Engineer: How does an antibody grip a surface crowded with lysines and arginines, with tyrosines and a few acids among them? That is the problem at this mostly helical site on an XRE family transcriptional regulator.

The target sequence is: MPGTINLNLIKQLRSKKGFTYGDMASALGLKEPEKYYRREQGKYRFQATELPPLAKKLGIPIEKIFK

The starting antibody Fv is: VH: QVQLVQSGAEVKKPGASVKVSCKASGYTFTDDDMNWVRQAPRQGLEWMGMIEPLVGYKRYAQKFKDRVTMTRDTSTSTVYMELSSLRSEDTAVYYCARDYRNDYNESYMDYWGQGTLVTVSS VL: DIVMTQTPLSLSVTPGQPASISCRSSESLDDDDDDTPLYWYLHKPGQPPQLLIYLVSKRLSGVPDRFSGSGSGTDFTLKISRVEAEDVGVYYCMQELKFPATFGGGTKVEIK

Co-folded model of the target and the binder:
């Protein structure tokens, strides 16, 4: 699974930091919480431009987002 | 082994409410979303909504939005679906279904509960 | 809501013969940068629905290789290369491109 986004880690970090789907959507420039939810659930892929603000919001280096 | 065990059959009068439970085991309850799907007699499958059990995020089909409430209890690994203002057309078998995400971030409803028959009759 | 239309409504099949089920969506299920969220379920009498095929063509682990899915855009097909007695039931396609998820009306498969 090299190069695959670690969605479980993202979910765990978001939960531990107490961020809602709305907080994450705002951080990525997404208009609705549902758009972030679908990315985190694997129903839609994160866009490349969304990965730097995702890593920043979660407080991890961008390379840690990948399995 | 993944299991979803639902509460038993119920008979209700029009206007009442019903609350169906779905107890999960064999996986980390908070990792995967739970869907509710129903099937009325001689009809197809109908998605009602979902609940994400870690933080309680939920989405309901518009048809049920004003009458359905989905909740969860993480301490018992149980989700609940409550449908109010019951009508005869709500007679159906109600299923919970786990939305599993595999190692490739592909998701699908792989395990379903045994179903709960709710009969609404006057 | 995305409407899913299945044909035929029922099939009566001689054991060992092929079966083919069509599913048509009211709008394209293709997503430019993502997988096509089209799924096939089998609902046997007295059992909960069981997933057979996810993302158009991928067989769930444990599903026999006589089941195959194909299609794109608005047109999708489930094929059973040789129908067996245990394949009896109602088959449903389902989309998850948009909320609400929606199922086709079902195709009942029976043994002749």

Analyst: Every structure and outcome here is computed rather than measured, so any verdict on binding is a prediction from a modeled interface. Numbering runs sequentially along each chain, and antibody residues are marked heavy or light.

At the start, heavy Glu52 pairs with target Lys11, heavy Asp99 and light Glu96 with target Lys43, and light CDR1 aspartates with target Arg45. Heavy CDR3 reaches the target's N-terminal stretch.

Engineer: What does heavy arginine 101 to glutamine do?

Analyst: It is expected to hurt badly. In CDR3, heavy Arg101 rests against target Leu7 and hydrogen bonds to target Asn8 and the backbone of target Glu40. Glutamine is shorter and neutral, so it may not span those partners, but the design yields no reliable bound structure to check.

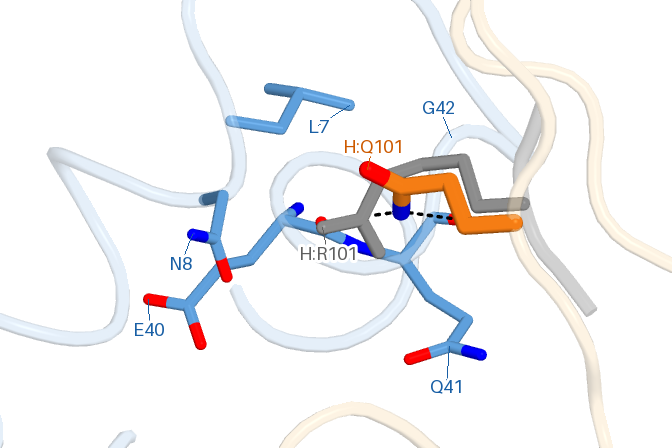
Heavy arginine 101 to glutamine, with the old side chain gray, the new one orange, and target residues including Leu7, Asn8 and Glu40 blue. Each close-up shows one of several predicted models, with close polar atoms joined by dashes; some don't hold up in repeat predictions, and the text doesn't count them.

Engineer: And heavy tyrosine 104 to arginine with heavy asparagine 105 to glutamine?

Analyst: That design underperforms the start in silico by a wide margin. Originally, heavy Tyr104 lies against target Met1, while heavy Asn105 touches target Leu7 and bonds to the backbone of target Ile5. The new contacts are uncertain. Added positive charge or an overlong amide could each disturb this part of CDR3.

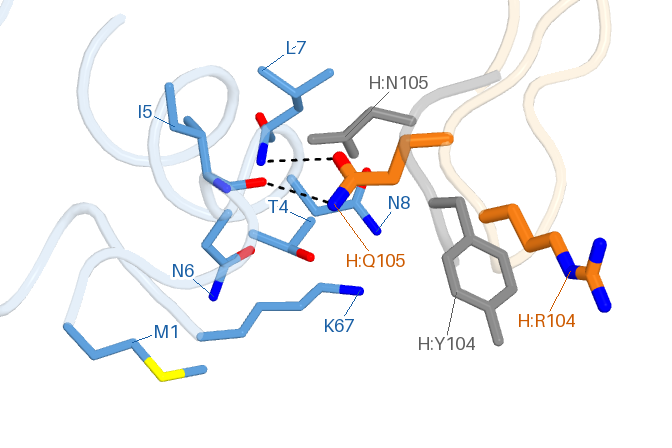
Heavy tyrosine 104 to arginine and asparagine 105 to glutamine, near target Met1, Ile5 and Leu7.

Engineer: How about heavy leucine 54 to lysine plus heavy aspartate 103 to serine?

Analyst: The pair is expected to hurt greatly. At the start, heavy Leu54 in CDR2 leans on target Lys11 and Ser15, and heavy Asp103 touches target Met1 and bonds through its backbone to target Lys67. No dependable complex emerges, but both mutations make the antibody more positive, which plausibly clashes with this basic surface.

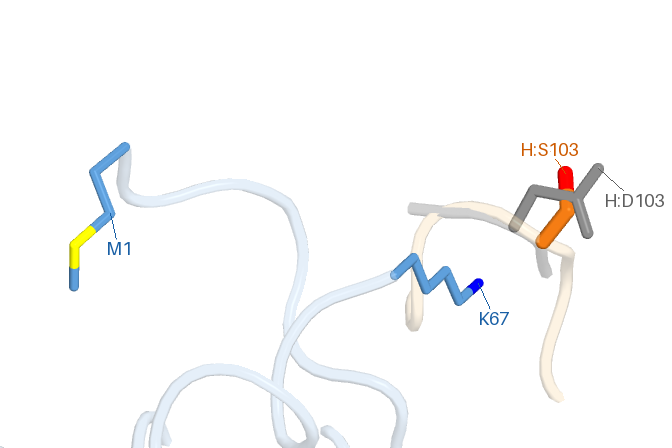
Heavy aspartate 103 to serine, beside target Met1 and Lys67.

Engineer: What of light aspartate 34 to glycine and light leucine 97 to alanine?

Analyst: In silico, they leave things about level, so the start stays. In CDR1, light Gly34 gives up the aspartate's contact with target Tyr44 and its salt bridge and hydrogen bond to target Arg45. In CDR3, light Ala97 keeps the backbone bond to target Arg38. Perhaps the lost bridge is dispensable because light Asp35 also pairs with target Arg45.

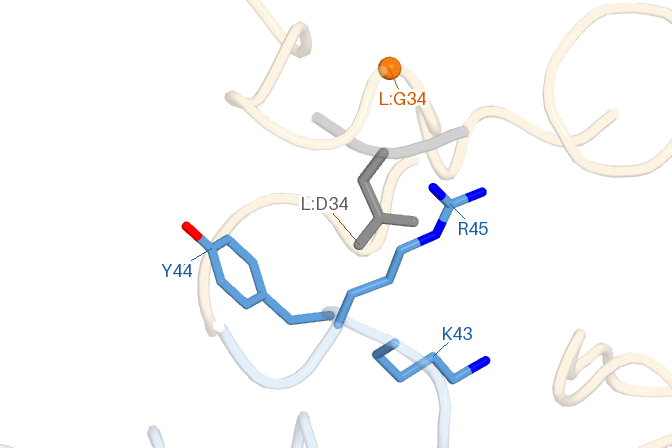
Light aspartate 34 to glycine, with target Lys43, Tyr44 and Arg45.

Engineer: Take heavy glutamate 52 to leucine with light tyrosine 39 to glutamine.

Analyst: This underperforms severely in silico. Leucine cannot replace the salt bridge from heavy Glu52 in CDR2 to target Lys11, whereas light Tyr39 in CDR1 only grazes target Lys43. The lost charge pair is a plausible cause, though the mutations are not separated and the new arrangement is unresolved.

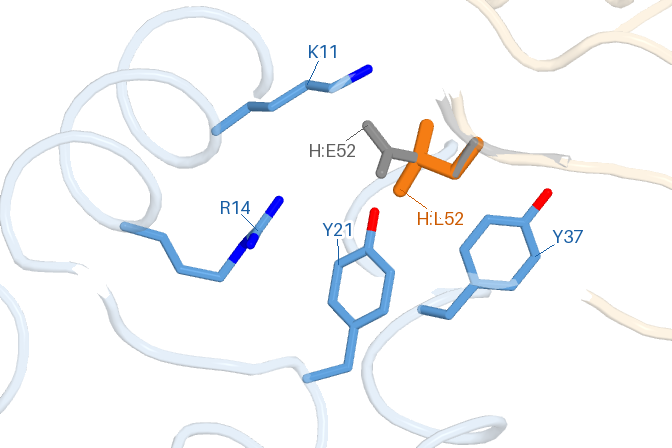
Heavy glutamate 52 to leucine, overlaid on the earlier pose near target Lys11, Arg14 and Tyr37.

Engineer: What happens with heavy aspartate 33 to arginine and heavy arginine 59 to tyrosine?

Analyst: They are expected to hurt a great deal. Heavy Asp33 in CDR1 starts with a hydrogen bond to target Tyr37, and heavy Arg59 in CDR2 with a salt bridge to target Glu34. The design cannot be placed reliably, but it removes that bridge and may crowd a bulky cation near target lysines.

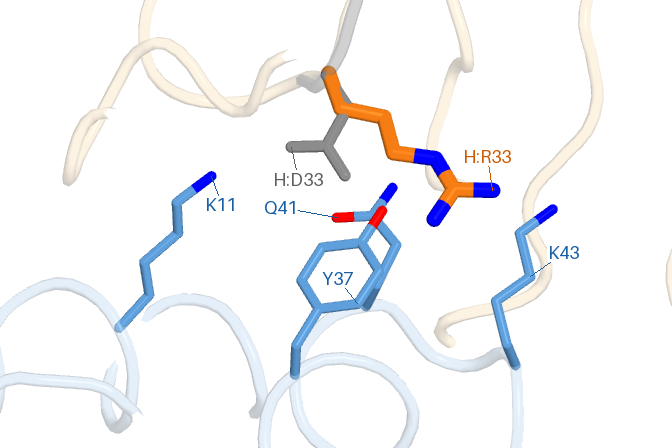
Heavy aspartate 33 to arginine, overlaid on the earlier pose among target Lys11, Tyr37, Gln41 and Lys43.

Engineer: And heavy tyrosine 57 to phenylalanine with heavy asparagine 105 to glycine?

Analyst: Against the start, it underperforms sharply in silico. Heavy Tyr57 in CDR2 sits against target Tyr21 and Tyr37, and phenylalanine keeps the ring without the hydroxyl. Glycine removes the side chain beside target Ile5 and Leu7 and may loosen heavy CDR3. Without a trustworthy structure, either could be responsible.

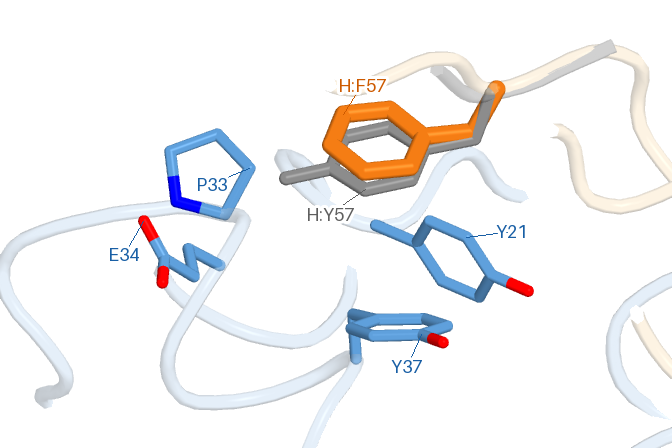
Heavy tyrosine 57 to phenylalanine, overlaid on the earlier pose by target Tyr21, Glu34 and Tyr37.

Engineer: What about heavy valine 55 to aspartate with light aspartate 34 to glycine?

Analyst: This outperforms the start in silico and becomes the best design so far, carrying both mutations forward. Heavy Val55 in CDR2 hardly reaches target Arg14 and Tyr21, whereas aspartate forms a salt bridge with target Arg14 and a hydrogen bond to target Ser15. Light Gly34 again sheds the aspartate's bonds and merely brushes target Arg45. The new charge pair is the likelier explanation, although it never appears alone.

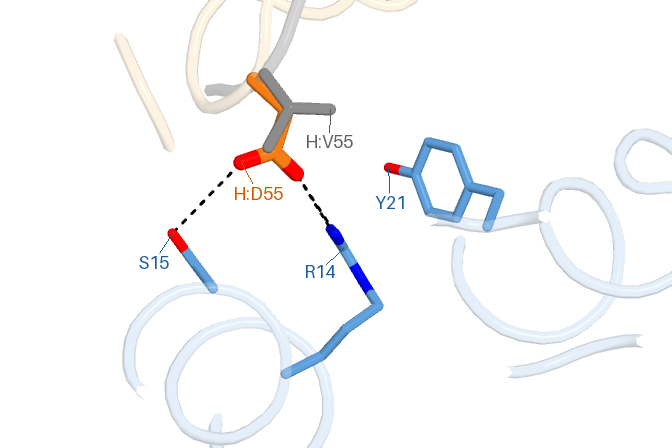
Heavy valine 55 to aspartate, with target Arg14, Ser15 and Tyr21.

Engineer: From there, how do heavy tyrosine 57 to asparagine and heavy arginine 101 to glutamate fare?

Analyst: Together they are expected to hurt severely, and no clear binding mode emerges. One removes the ring lying against target Tyr21 and Tyr37. The other replaces a hydrogen bond donor with an acid, probably a poor partner for the backbone of target Glu40.

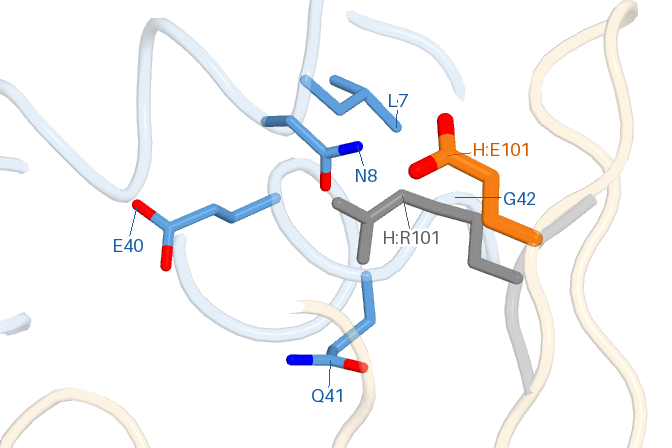
Heavy arginine 101 to glutamate, near target Leu7, Asn8 and Glu40.

Engineer: And heavy arginine 101 to asparagine with heavy asparagine 105 to valine?

Analyst: In silico, it greatly underperforms the best design so far. Its geometry is uncertain, but asparagine is probably too short to link target Asn8 and Glu40 as arginine does, and valine has no polar side chain to offer the backbone of target Ile5.

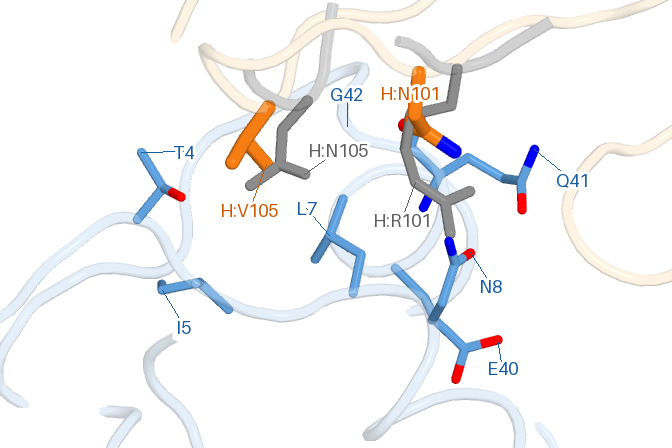
Heavy arginine 101 to asparagine and asparagine 105 to valine, with target Ile5, Leu7, Asn8 and Glu40.

Engineer: What does heavy arginine 101 to glutamine do alone on this background?

Analyst: It is expected to hurt, though less drastically than before. Heavy Gln101 still touches target Leu7, but trades the bonds to target Asn8 and Glu40 for one to the backbone of target Gln41. Heavy Ser107 also stops resting on target Lys43. This suggests that arginine's reach and multiple donors matter.

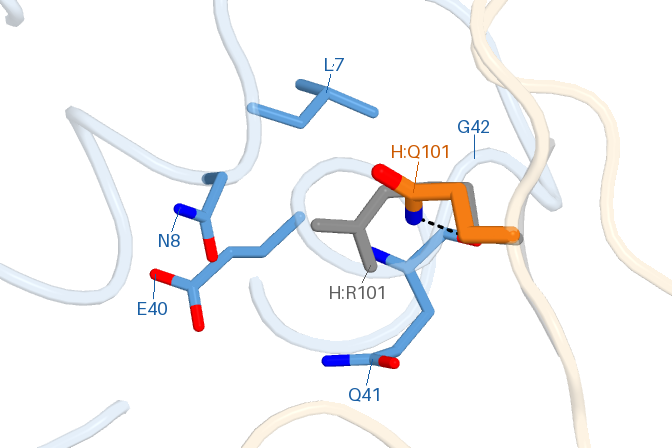
Heavy arginine 101 to glutamine, beside target Leu7, Asn8, Glu40 and Gln41.

Engineer: Consider heavy leucine 54 to glycine with heavy serine 107 to tyrosine.

Analyst: By a large margin, that underperforms in silico. Glycine removes the side chain covering target Lys11 and Ser15. Heavy Ser107 in CDR3 hydrogen bonds to target Lys43 and the backbone of target Gln41, where tyrosine may not fit. No credible complex is available to distinguish those explanations.

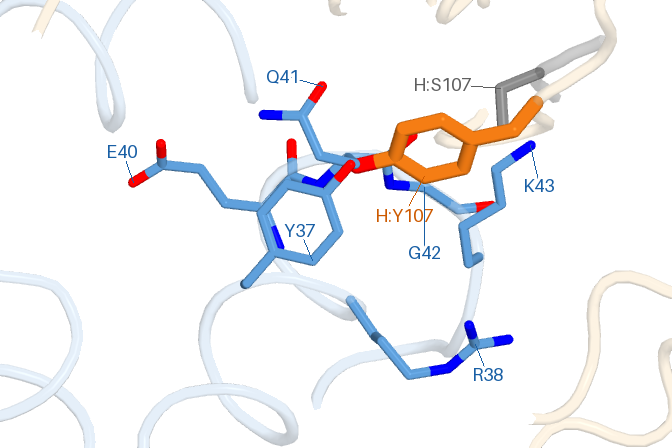
Heavy serine 107 to tyrosine, overlaid on the earlier pose near target Gln41, Gly42 and Lys43.

Engineer: What about heavy tyrosine 57 to phenylalanine with heavy arginine 101 to glutamine?

Analyst: The combination is expected to hurt. Heavy Phe57 keeps the contacts with target Tyr21 and Tyr37. Heavy Gln101 bonds to the backbones of target Glu40 and Gln41 but again misses target Asn8. Bonds from heavy Asp55 to target Ser15 and light Phe99 to target Glu34 also disappear. Since glutamine alone underperforms, the missing hydroxyl need not be the cause.

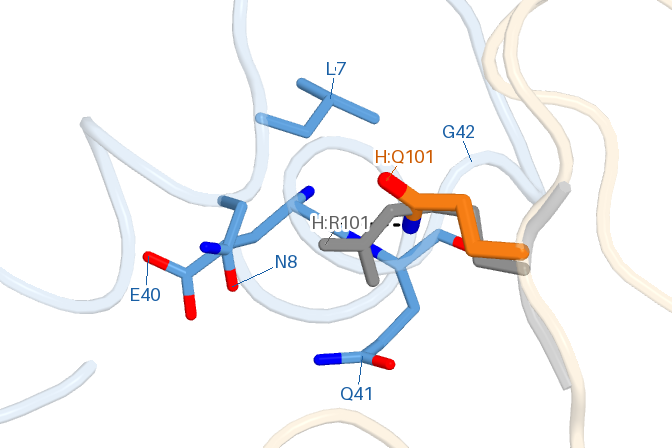
Heavy arginine 101 to glutamine, among target Leu7, Asn8, Glu40 and Gln41.

Engineer: And light glutamate 96 to aspartate with light leucine 97 to serine?

Analyst: These are expected to help, and both join the best design so far. Light Asp96 keeps the salt bridge to target Lys43 and adds one to target Arg38. The backbone bond of light residue 97 moves from target Arg38 to target Tyr44. The shorter acid may sit better between two cations, but other contacts shift too: heavy Asp33 lets go of target Tyr37, and heavy Arg59 approaches the like-charged target Arg38.

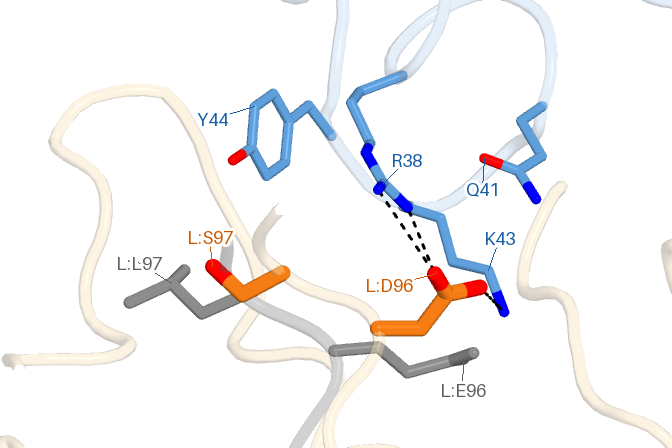
Light glutamate 96 to aspartate and leucine 97 to serine, with target Arg38, Lys43 and Tyr44.

Engineer: How does light proline 37 to leucine do?

Analyst: It outperforms the best design so far in silico and is kept. Both residues lie against target Lys43 from light CDR1, so that contact alone does not explain it. Leucine may fit the lysine's hydrocarbon stem better or relax the loop. Elsewhere, the backbones of heavy Thr30 and Asp31 regain bonds to target Lys11, while heavy Asp33 exchanges a bridge with that lysine for a bond to target Tyr37.

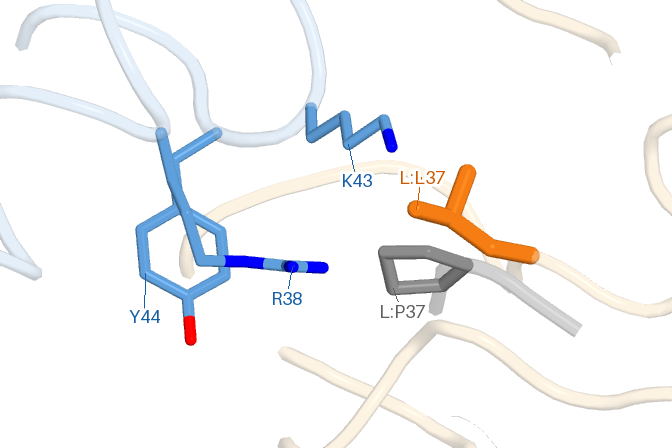
Light proline 37 to leucine, near target Arg38, Lys43 and Tyr44.

Engineer: What about light aspartate 32 to glutamate?

Analyst: It is expected to make little difference and is not kept. Light Asp32 in CDR1 only skims target Arg45 and Gln47, and glutamate finds no lasting partner, although light Asp31 gains contact with target Tyr44. Keeping the same charge at the rim plausibly changes little.

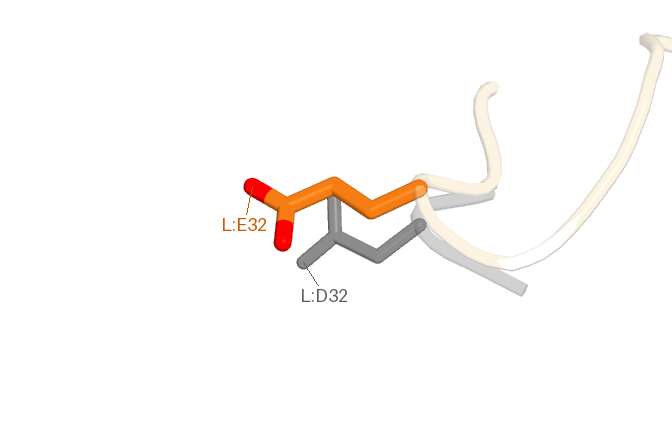
Light aspartate 32 to glutamate, with no target residue close enough to draw.

Engineer: And heavy aspartate 33 to alanine, heavy aspartate 103 to proline and light threonine 36 to isoleucine?

Analyst: The trio outperforms the best design so far in silico and is carried forward. Heavy Ala33 gives up the hydrogen bond to target Tyr37, which heavy Glu52 now supplies. Heavy Pro103 keeps the backbone bond to target Lys67 and may stiffen CDR3. Light residue 36 in CDR1 has no persistent target contact before or after. Heavy Asp55 also switches its hydrogen bond from target Ser15 to target Tyr21. No single mutation can take the credit.

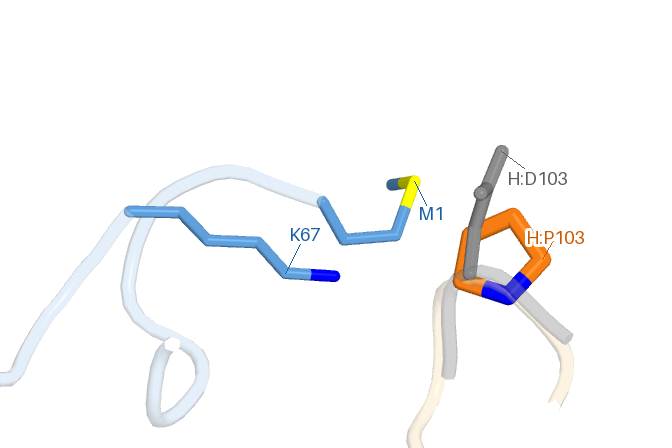
Heavy aspartate 103 to proline, beside target Met1 and Lys67.

Engineer: Which design is best overall?

Analyst: That one, which far outperforms the start in silico and has a confidently predicted interface. It carries heavy Ala33, Asp55 and Pro103, and light Gly34, Ile36, Leu37, Asp96 and Ser97.

Its sequence is: VH: QVQLVQSGAEVKKPGASVKVSCKASGYTFTDDAMNWVRQAPRQGLEWMGMIEPLDGYKRYAQKFKDRVTMTRDTSTSTVYMELSSLRSEDTAVYYCARDYRNPYNESYMDYWGQGTLVTVSS VL: DIVMTQTPLSLSVTPGQPASISCRSSESLDDDDGDILLYWYLHKPGQPPQLLIYLVSKRLSGVPDRFSGSGSGTDFTLKISRVEAEDVGVYYCMQDSKFPATFGGGTKVEIK

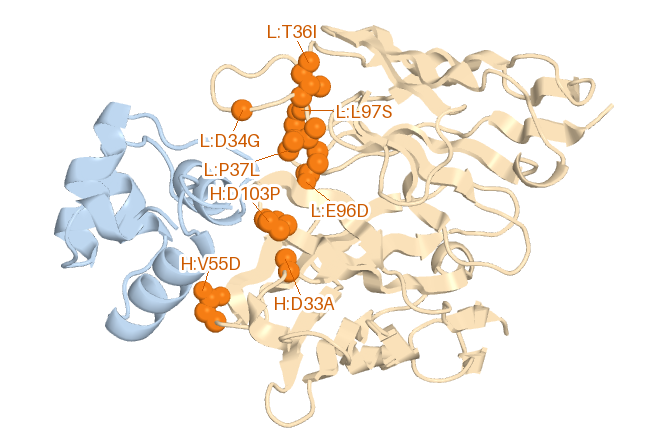
The whole final complex, with the target pale blue, the antibody pale orange, and side chains that differ from the start as orange spheres.

Engineer: So what does this target want from a binder?

Analyst: The predictions favor acids placed directly against its cations: heavy Glu52 at target Lys11, heavy Asp55 at target Arg14, heavy Asp99 at target Lys43, and light Asp96 between target Arg38 and Lys43. Light Asp33 serves target Lys35 and Arg39, and light Asp35 serves target Arg45. Placement seems to matter more than total charge, since three starting aspartates disappear along the way.

They also favor nonpolar contact from heavy Leu54 and light Leu37 against target Lys11 and Lys43 respectively, and an aromatic ring at heavy 57 against target Tyr21 and Tyr37. Heavy Arg101 has the most direct support as a residue to keep, because every design replacing it underperforms. With less certainty, since those mutations come in pairs, the predictions favor keeping heavy Asn105 and Ser107 small and polar, preserving the bridge from heavy Arg59 to target Glu34, and avoiding new positive charges facing this basic surface.